# Side-chain changes at the interface between a nanobody and a hydroxysteroid dehydrogenase

The surface covered by the nanobody is a patchwork of short helical stretches, neighbouring loops and the target's C-terminal tail. It belongs to a 3-alpha-(or 20-beta)-hydroxysteroid dehydrogenase from Actinomycetota, possibly represented here by a single domain. All structures and outcomes below are computed, so real binding may differ.

Target sequence: MLAAAEAAATQFGGIDIVVNNASALDRSGTEELSMKRYDLMQDINTRGTFLLSKAAIPQLRKAANPHILTLSPPLNLSPVWVGAHLGYTLSKYGMSLCTVGLAEELKADGIAANSLWPRTLIDTAAVRNIIGGASQARTPEIIADAAYAILARPSRECTGNLFIDDEVLAAEGVTDLSGYQRGEGELALDIFVDPA

Starting nanobody: DVQLVESGGGLVQPGGSLRLSCAASGDVLGIVPGGWYRQAPGKQRELVATIKYDGTANYADSVKGRFTISRDNAKNTVYLQMNSLRPEDTAVYYCNAWILTSGLGSFNYWGQGTLVTVSS

Residues are numbered sequentially along each chain, without an antibody numbering scheme. Changes are always in the binder, and the residues they contact are the target's. At the start, the binder's CDR1 and CDR2 loops meet target P79, V80, W81 and P195, while CDR3 reaches from R27 to the tail around L189. Each trial is built on, and compared with, the best design so far.

## Trial 1

The changes are Y53→D/W98→H/S102→G/F107→L. In CDR2, Y53 rests on P79 and V80. In CDR3, W98 covers L189 and P195, S102 has a backbone hydrogen bond to R27, and F107 lies against Q136 and A188. The variant comes out far behind in the prediction and cannot be placed reliably. Replacing three large aromatics probably removes too much nonpolar surface, though their shares cannot be separated.

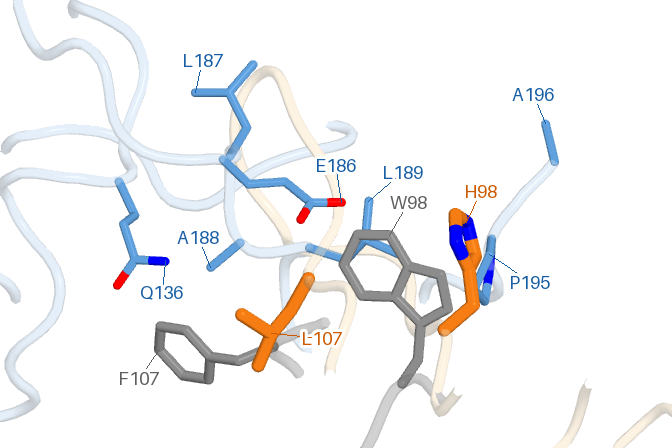
F107→L and W98→H overlaid on the earlier pose near target A188, L189 and P195, with old side chains gray, new ones orange and target residues blue. Each close-up shows one of several predicted models, with close polar atoms joined by dashes; the text follows the consensus of the predictions, so the two can differ.

## Trial 2

G105→Q alters a CDR3 glycine that only grazes W81, L121 and L189 to I191. Predicted binding is reduced. The glutamine contacts A188, evidently without benefit. This spot may leave little room for a side chain, or the loop may need glycine's backbone freedom.

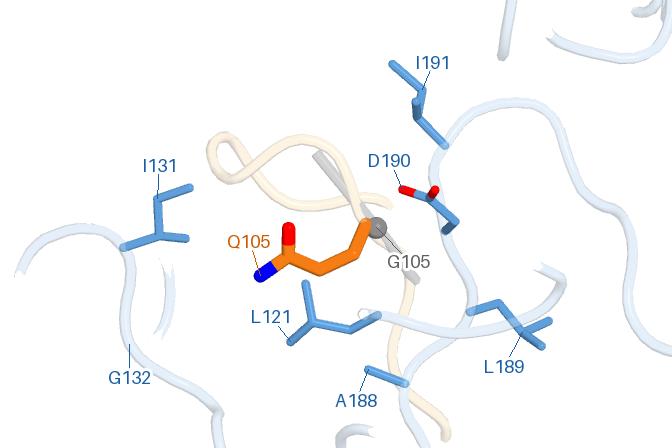
G105→Q near target L121, A188 and L189.

## Trial 3

P33→S/Y53→G/S106→N touches all three loops. CDR1's P33 sits on P195 and Y53 on P79 and V80, while S106 meets W81 and pairs backbone to backbone with L189. By the model, this variant is less likely to bind. S33 still reaches P195, and N106 adds hydrogen bonds to the backbone of L189, D190 and V193, but G53 merely brushes P79. Losing the tyrosine ring may outweigh the added bonds.

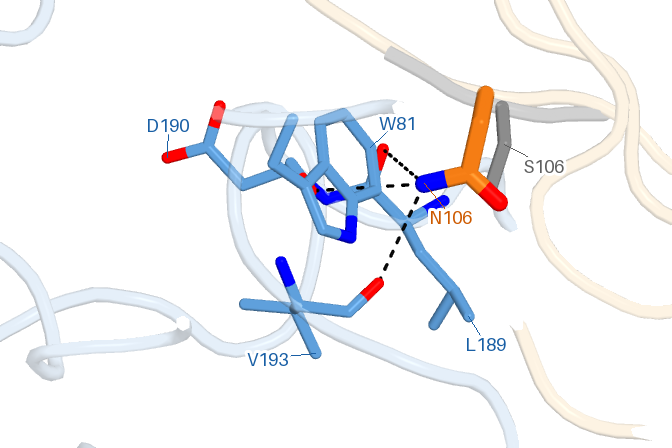
S106→N with target W81, L189, D190 and V193.

## Trial 4

L100→E/G103→R/S106→N lies wholly within CDR3. L100 rests against V80 and W81, G103 skims R27, H85 and I131, and S106 adjoins W81 and L189. Predicted binding falls sharply, and no dependable pose emerges. A carboxylate beside nonpolar residues and an arginine close to target R27 are both plausible causes.

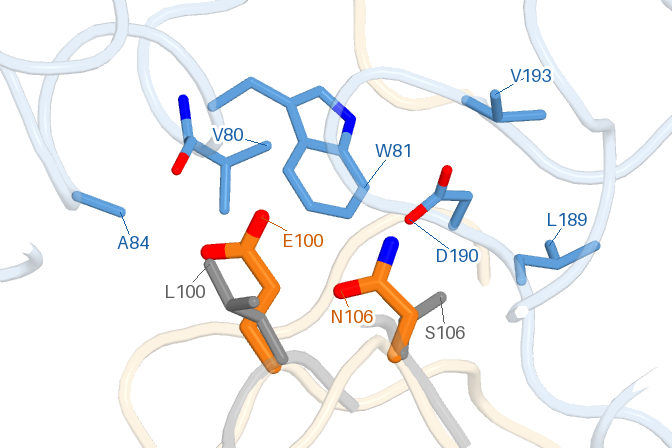
L100→E and S106→N overlaid on the earlier pose near target V80, W81 and L189.

## Trial 5

In G30→M/W98→V/L100→Y/S106→K, the CDR1 glycine has only marginal contact with V80. W98 covers L189 and P195, L100 meets V80 and W81, and S106 adjoins W81 and L189. The prediction puts the variant far behind, with its placement uncertain. Shrinking W98 while enlarging the other residues may spoil the fit around W81 and the tail.

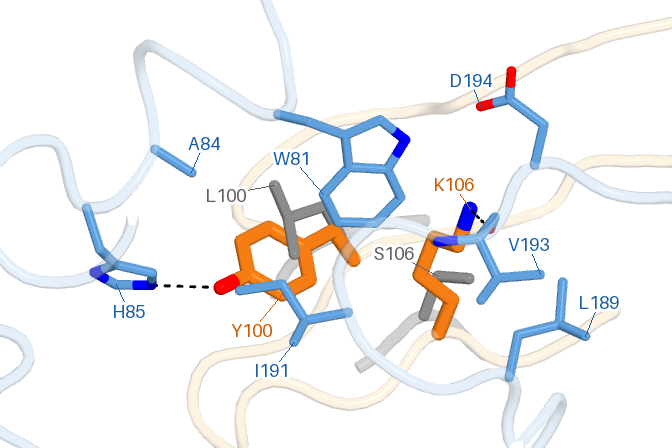
S106→K and L100→Y near target W81, H85 and L189.

## Trial 6

P33→W replaces the CDR1 proline that lies against P195. Predicted binding is improved, and W33 is carried forward. The tryptophan has the same partner, so the gain may come from its broader face, since aromatic rings stack well on proline.

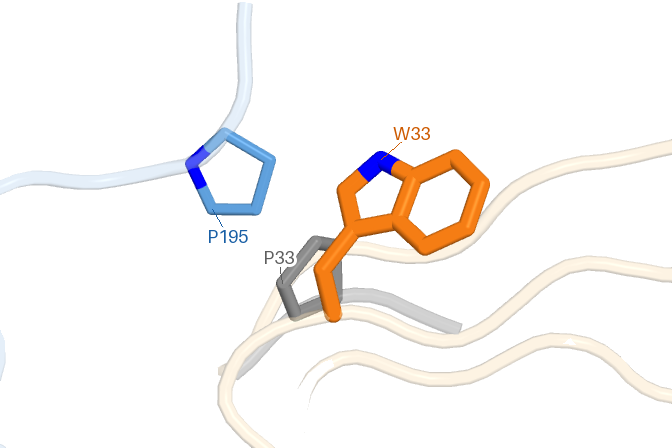
P33→W beside target P195.

## Trial 7

The changes are L29→F/T101→P/S102→R/G103→D. Neither L29 in CDR1 nor T101 in CDR3 contacts the target steadily; S102 has its backbone bond to R27, and G103 grazes R27 and I131. This variant comes out ahead in the prediction, and all four changes are kept.

F29 now lies across V80, G83 and A84, and D103 forms a salt bridge with R27. P101 makes no steady contact, R102 only brushes H85, and binder L104 leaves R27. The new nonpolar contact and the charge pair are the likeliest contributors, although neither is isolated here.

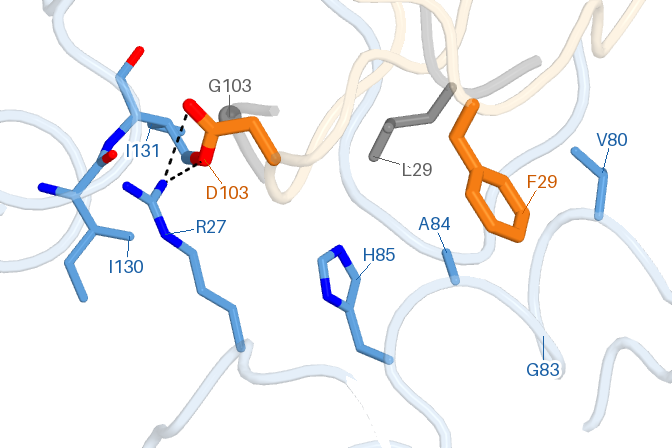
L29→F and G103→D with target R27, V80, G83 and A84.

## Trial 8

W33→R/N58→D/D103→E replaces the tryptophan on P195, a CDR2 residue without steady contact, and the aspartate paired with R27. The model rates the result more likely to bind, so it becomes the best design so far.

R33 stays against P195 and adds hydrogen bonds to the backbone of P195 and A196, while binder V32 also gains contact with P195. The longer E103 keeps the salt bridge and reaches I130. D58 has no steady partner. Both R33 and E103 appear to combine a polar tip with useful contact along the side chain, and either could explain the gain.

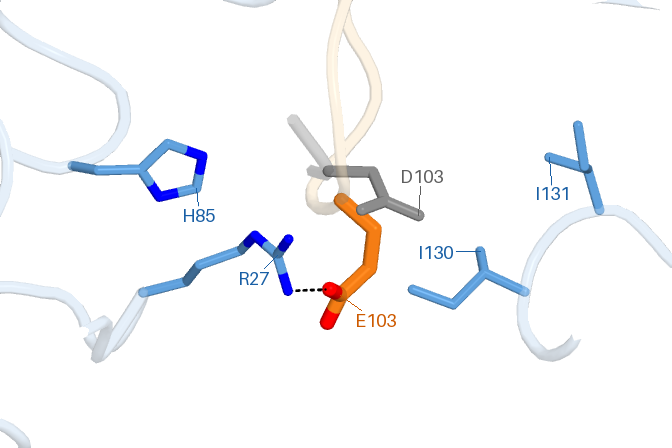
D103→E with target R27, I130 and I131.

## Trial 9

In F29→L/I99→V/L104→F/N108→K, F29 gives up a position across V80, G83 and A84. Within CDR3, I99 has no steady partner, L104 meets L121 and I130, and N108 touches E186. Predicted binding is reduced. L29 retains only A84, F104 moves to L25, Y88 and I191, and binder L100 loses V80. K108 gains a salt bridge with E186, which apparently cannot offset the disturbed nonpolar contacts.

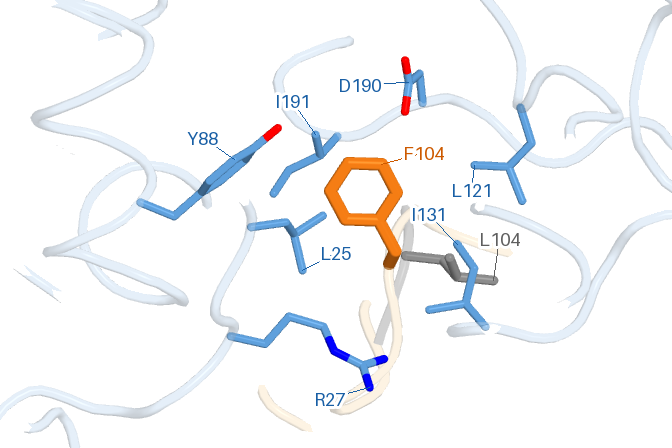
L104→F among target L25, Y88, L121 and I191.

## Trial 10

F29→L/R33→P/R102→S/E103→G restores four starting residues. F29 covers V80, G83 and A84, R33 binds P195 and A196, R102 now has a backbone hydrogen bond to H85, and E103 meets R27 and I130. The variant falls far behind in the prediction.

L29 only skims A84 and H85, P33 lacks arginine's hydrogen bonds, and G103 has a backbone bond to H85 but no salt bridge. Binder L104 slips from L121 and I130 toward L25, R27 and H85. The restored positions evidently matter as a group.

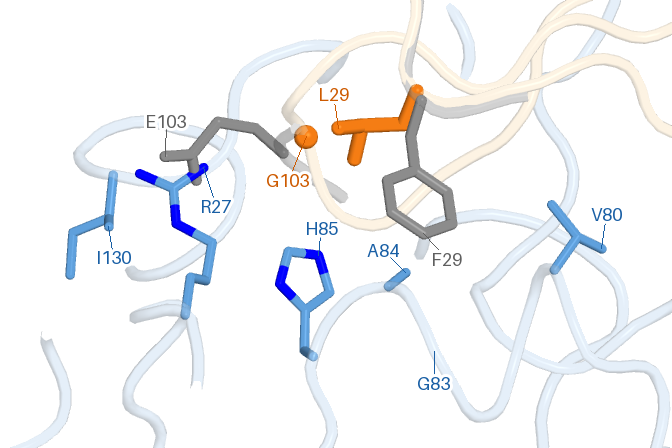
F29→L and E103→G with target R27, V80, A84 and H85.

## Trial 11

The changes are R33→N/Y53→I/R102→L/G105→M. R33 holds P195 and A196, Y53 rests on P79 and V80, R102 bonds to H85 through the backbone, and G105 lightly touches L121 and the tail. By the model, binding is much less likely, and the pose is unresolved. Crowding at position 105 would agree with trial 2, but the other changes may contribute.

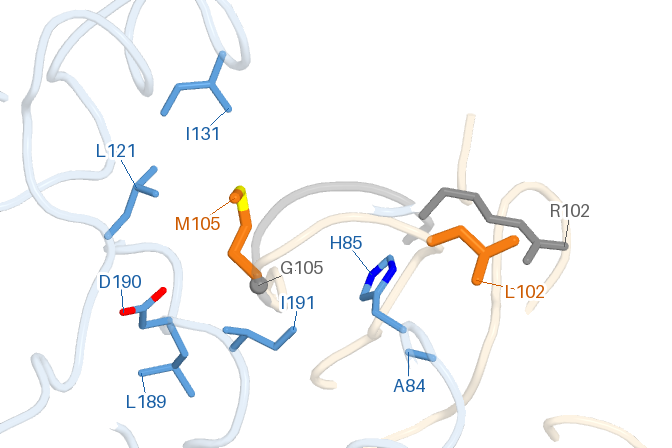
G105→M and R102→L near target H85, L121 and I191.

## Trial 12

L100→D/E103→Y/S106→I alters the contacts with V80 and W81, with R27 and I130, and with the L189 backbone, respectively. Predicted binding is greatly reduced. I106 preserves the backbone pairing and lies against W81 and L189, but D100 makes only glancing contacts and Y103 turns to A84 and H85. Binder L104 also leaves L121 and I130. Losing both the leucine contact and the salt bridge probably dominates.

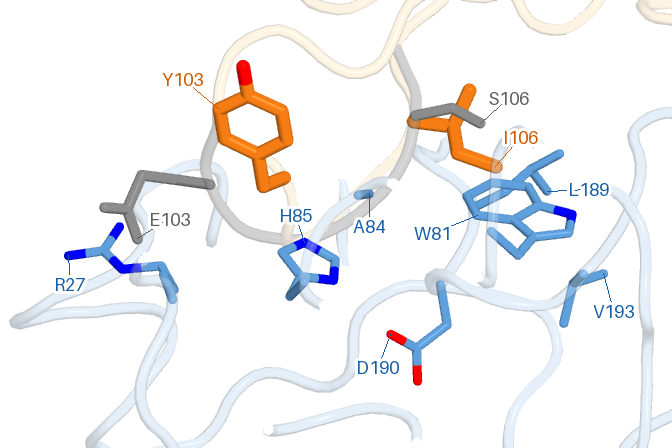
S106→I and E103→Y with target R27, W81, H85 and L189.

## Trial 13

F29→Y/R33→K/Y53→D/L104→F involves the residues on V80, G83 and A84, on P195 and A196, on P79 and V80, and on L121 and I130, in that order. The variant comes out far behind in the prediction.

Y29 hydrogen-bonds to the backbone of G83 and A84, and D53 to that of V80. However, D53 loses P79, K33 keeps a hydrogen bond only to A196, F104 trades L121 for R27, and binder V32 leaves V80. As in trial 3, new hydrogen bonds seem a poor exchange for nonpolar contact.

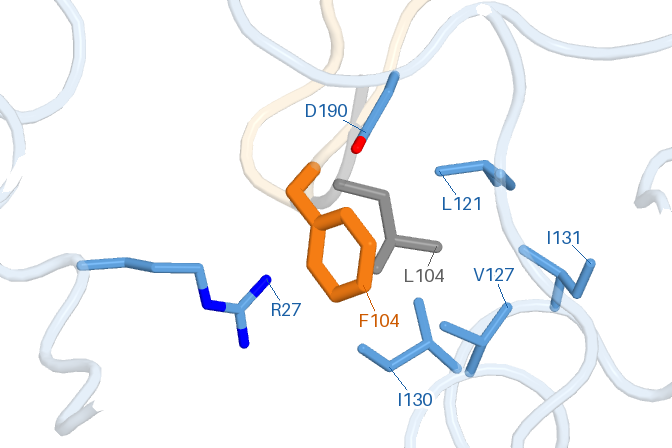
L104→F with target R27, L121 and I130.

## Trial 14

E103→L replaces the glutamate that pairs with R27 and touches I130 by a nonpolar residue of similar size. The model finds this design less likely to bind. L103 just brushes R27, H85 and I131; binder L104 shifts from L121 and I130 to L25, R27 and H85, and binder F107 loses I131. This single change shows that the glutamate contributes, probably by anchoring the loop through its salt bridge.

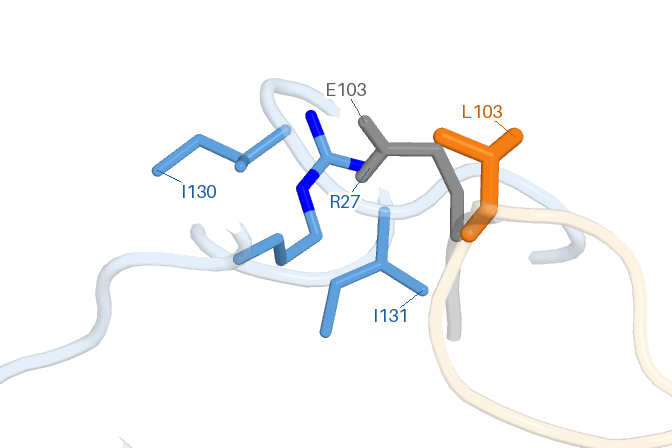
E103→L near target R27, I130 and I131.

## Trial 15

In F29→Y/Y53→S/L104→F/F107→Y, F29 starts on V80, G83 and A84, Y53 on P79 and V80, L104 on L121 and I130, and F107 on L121, I131, Q136 and A188. Predicted binding is reduced. Y29 again bonds to the target backbone, and F104 adds R27 to its partners. Yet S53 loses P79, Y107 loses L121 and I131, and binder V32 leaves V80, which suggests once more that lost nonpolar contact is costly.

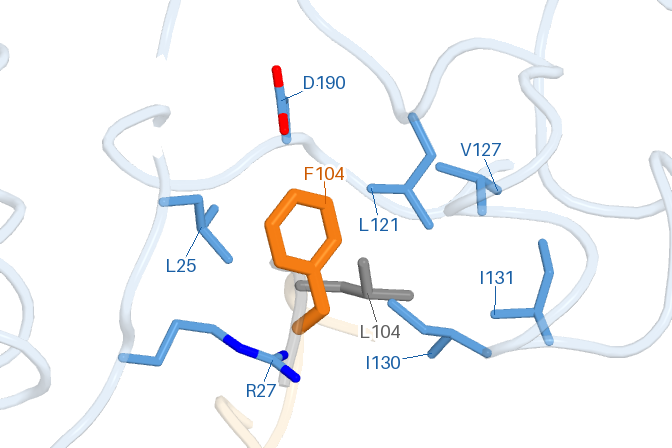
L104→F beside target R27, L121 and I130.

## Trial 16

The changes are V32→T/E103→A/G105→L. V32 in CDR1 touches V80, W81 and P195, E103 meets R27 and I130, and G105 grazes L121 and the tail. The prediction places the variant far behind. T32 loses P195 and A103 cannot form the salt bridge. L105 settles on L121 and I131, while binder L104 and F107 both lose L121. The damage plausibly combines the effects seen at positions 103 and 105 individually.

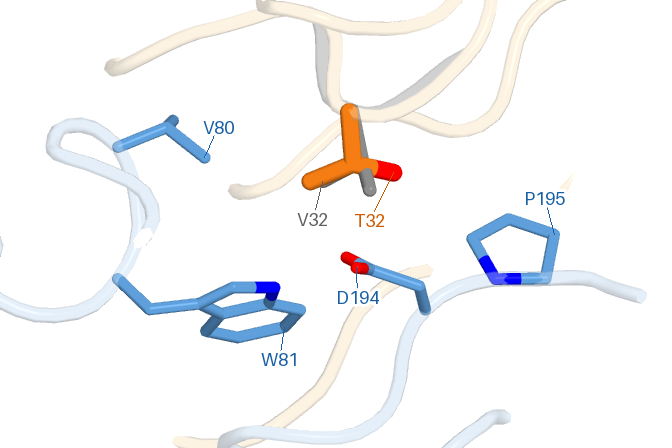
V32→T with target V80, W81 and P195.

## What the predictions favor on this target

The best design overall comes from trial 8 and carries L29→F/P33→R/N58→D/T101→P/S102→R/G103→E relative to the start. Its predicted binding is greatly improved, and its interface is modelled with confidence.

Final nanobody: DVQLVESGGGLVQPGGSLRLSCAASGDVFGIVRGGWYRQAPGKQRELVATIKYDGTADYADSVKGRFTISRDNAKNTVYLQMNSLRPEDTAVYYCNAWILPRELGSFNYWGQGTLVTVSS

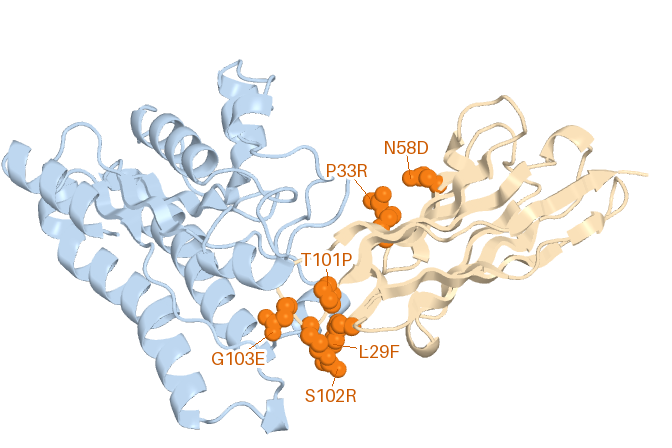
The whole final complex, with the target pale blue, the binder pale orange and side chains that differ from the start as orange spheres.

The predictions favor nonpolar cover for the target's P79 to A84 stretch, supplied by binder F29, V32, Y53 and L100. Binder W98 covers L189 and P195, while L104 and F107 meet the patch formed by L121, I130 and I131. Most evidence for these residues comes from combined changes, so their individual weights remain uncertain.

Single changes give firmer guidance. Binder position 103 favors an acid facing target R27, with glutamate also reaching I130. Position 33 favors a large side chain against P195: tryptophan improves on proline, and the retained arginine adds hydrogen bonds to the tail. Position 105 does best as glycine, next to S106 and its backbone pairing with target L189. The retained D58 and P101 have no contacts that would explain a benefit.

The predictions argue against removing the acid at 103 or adding bulk at 105. More tentatively, they disfavor an acid at 100, phenylalanine at 104, and smaller replacements for F29, Y53 or W98. Extra hydrogen bonds or a new salt bridge never rescue a variant here that also gives up established nonpolar contacts.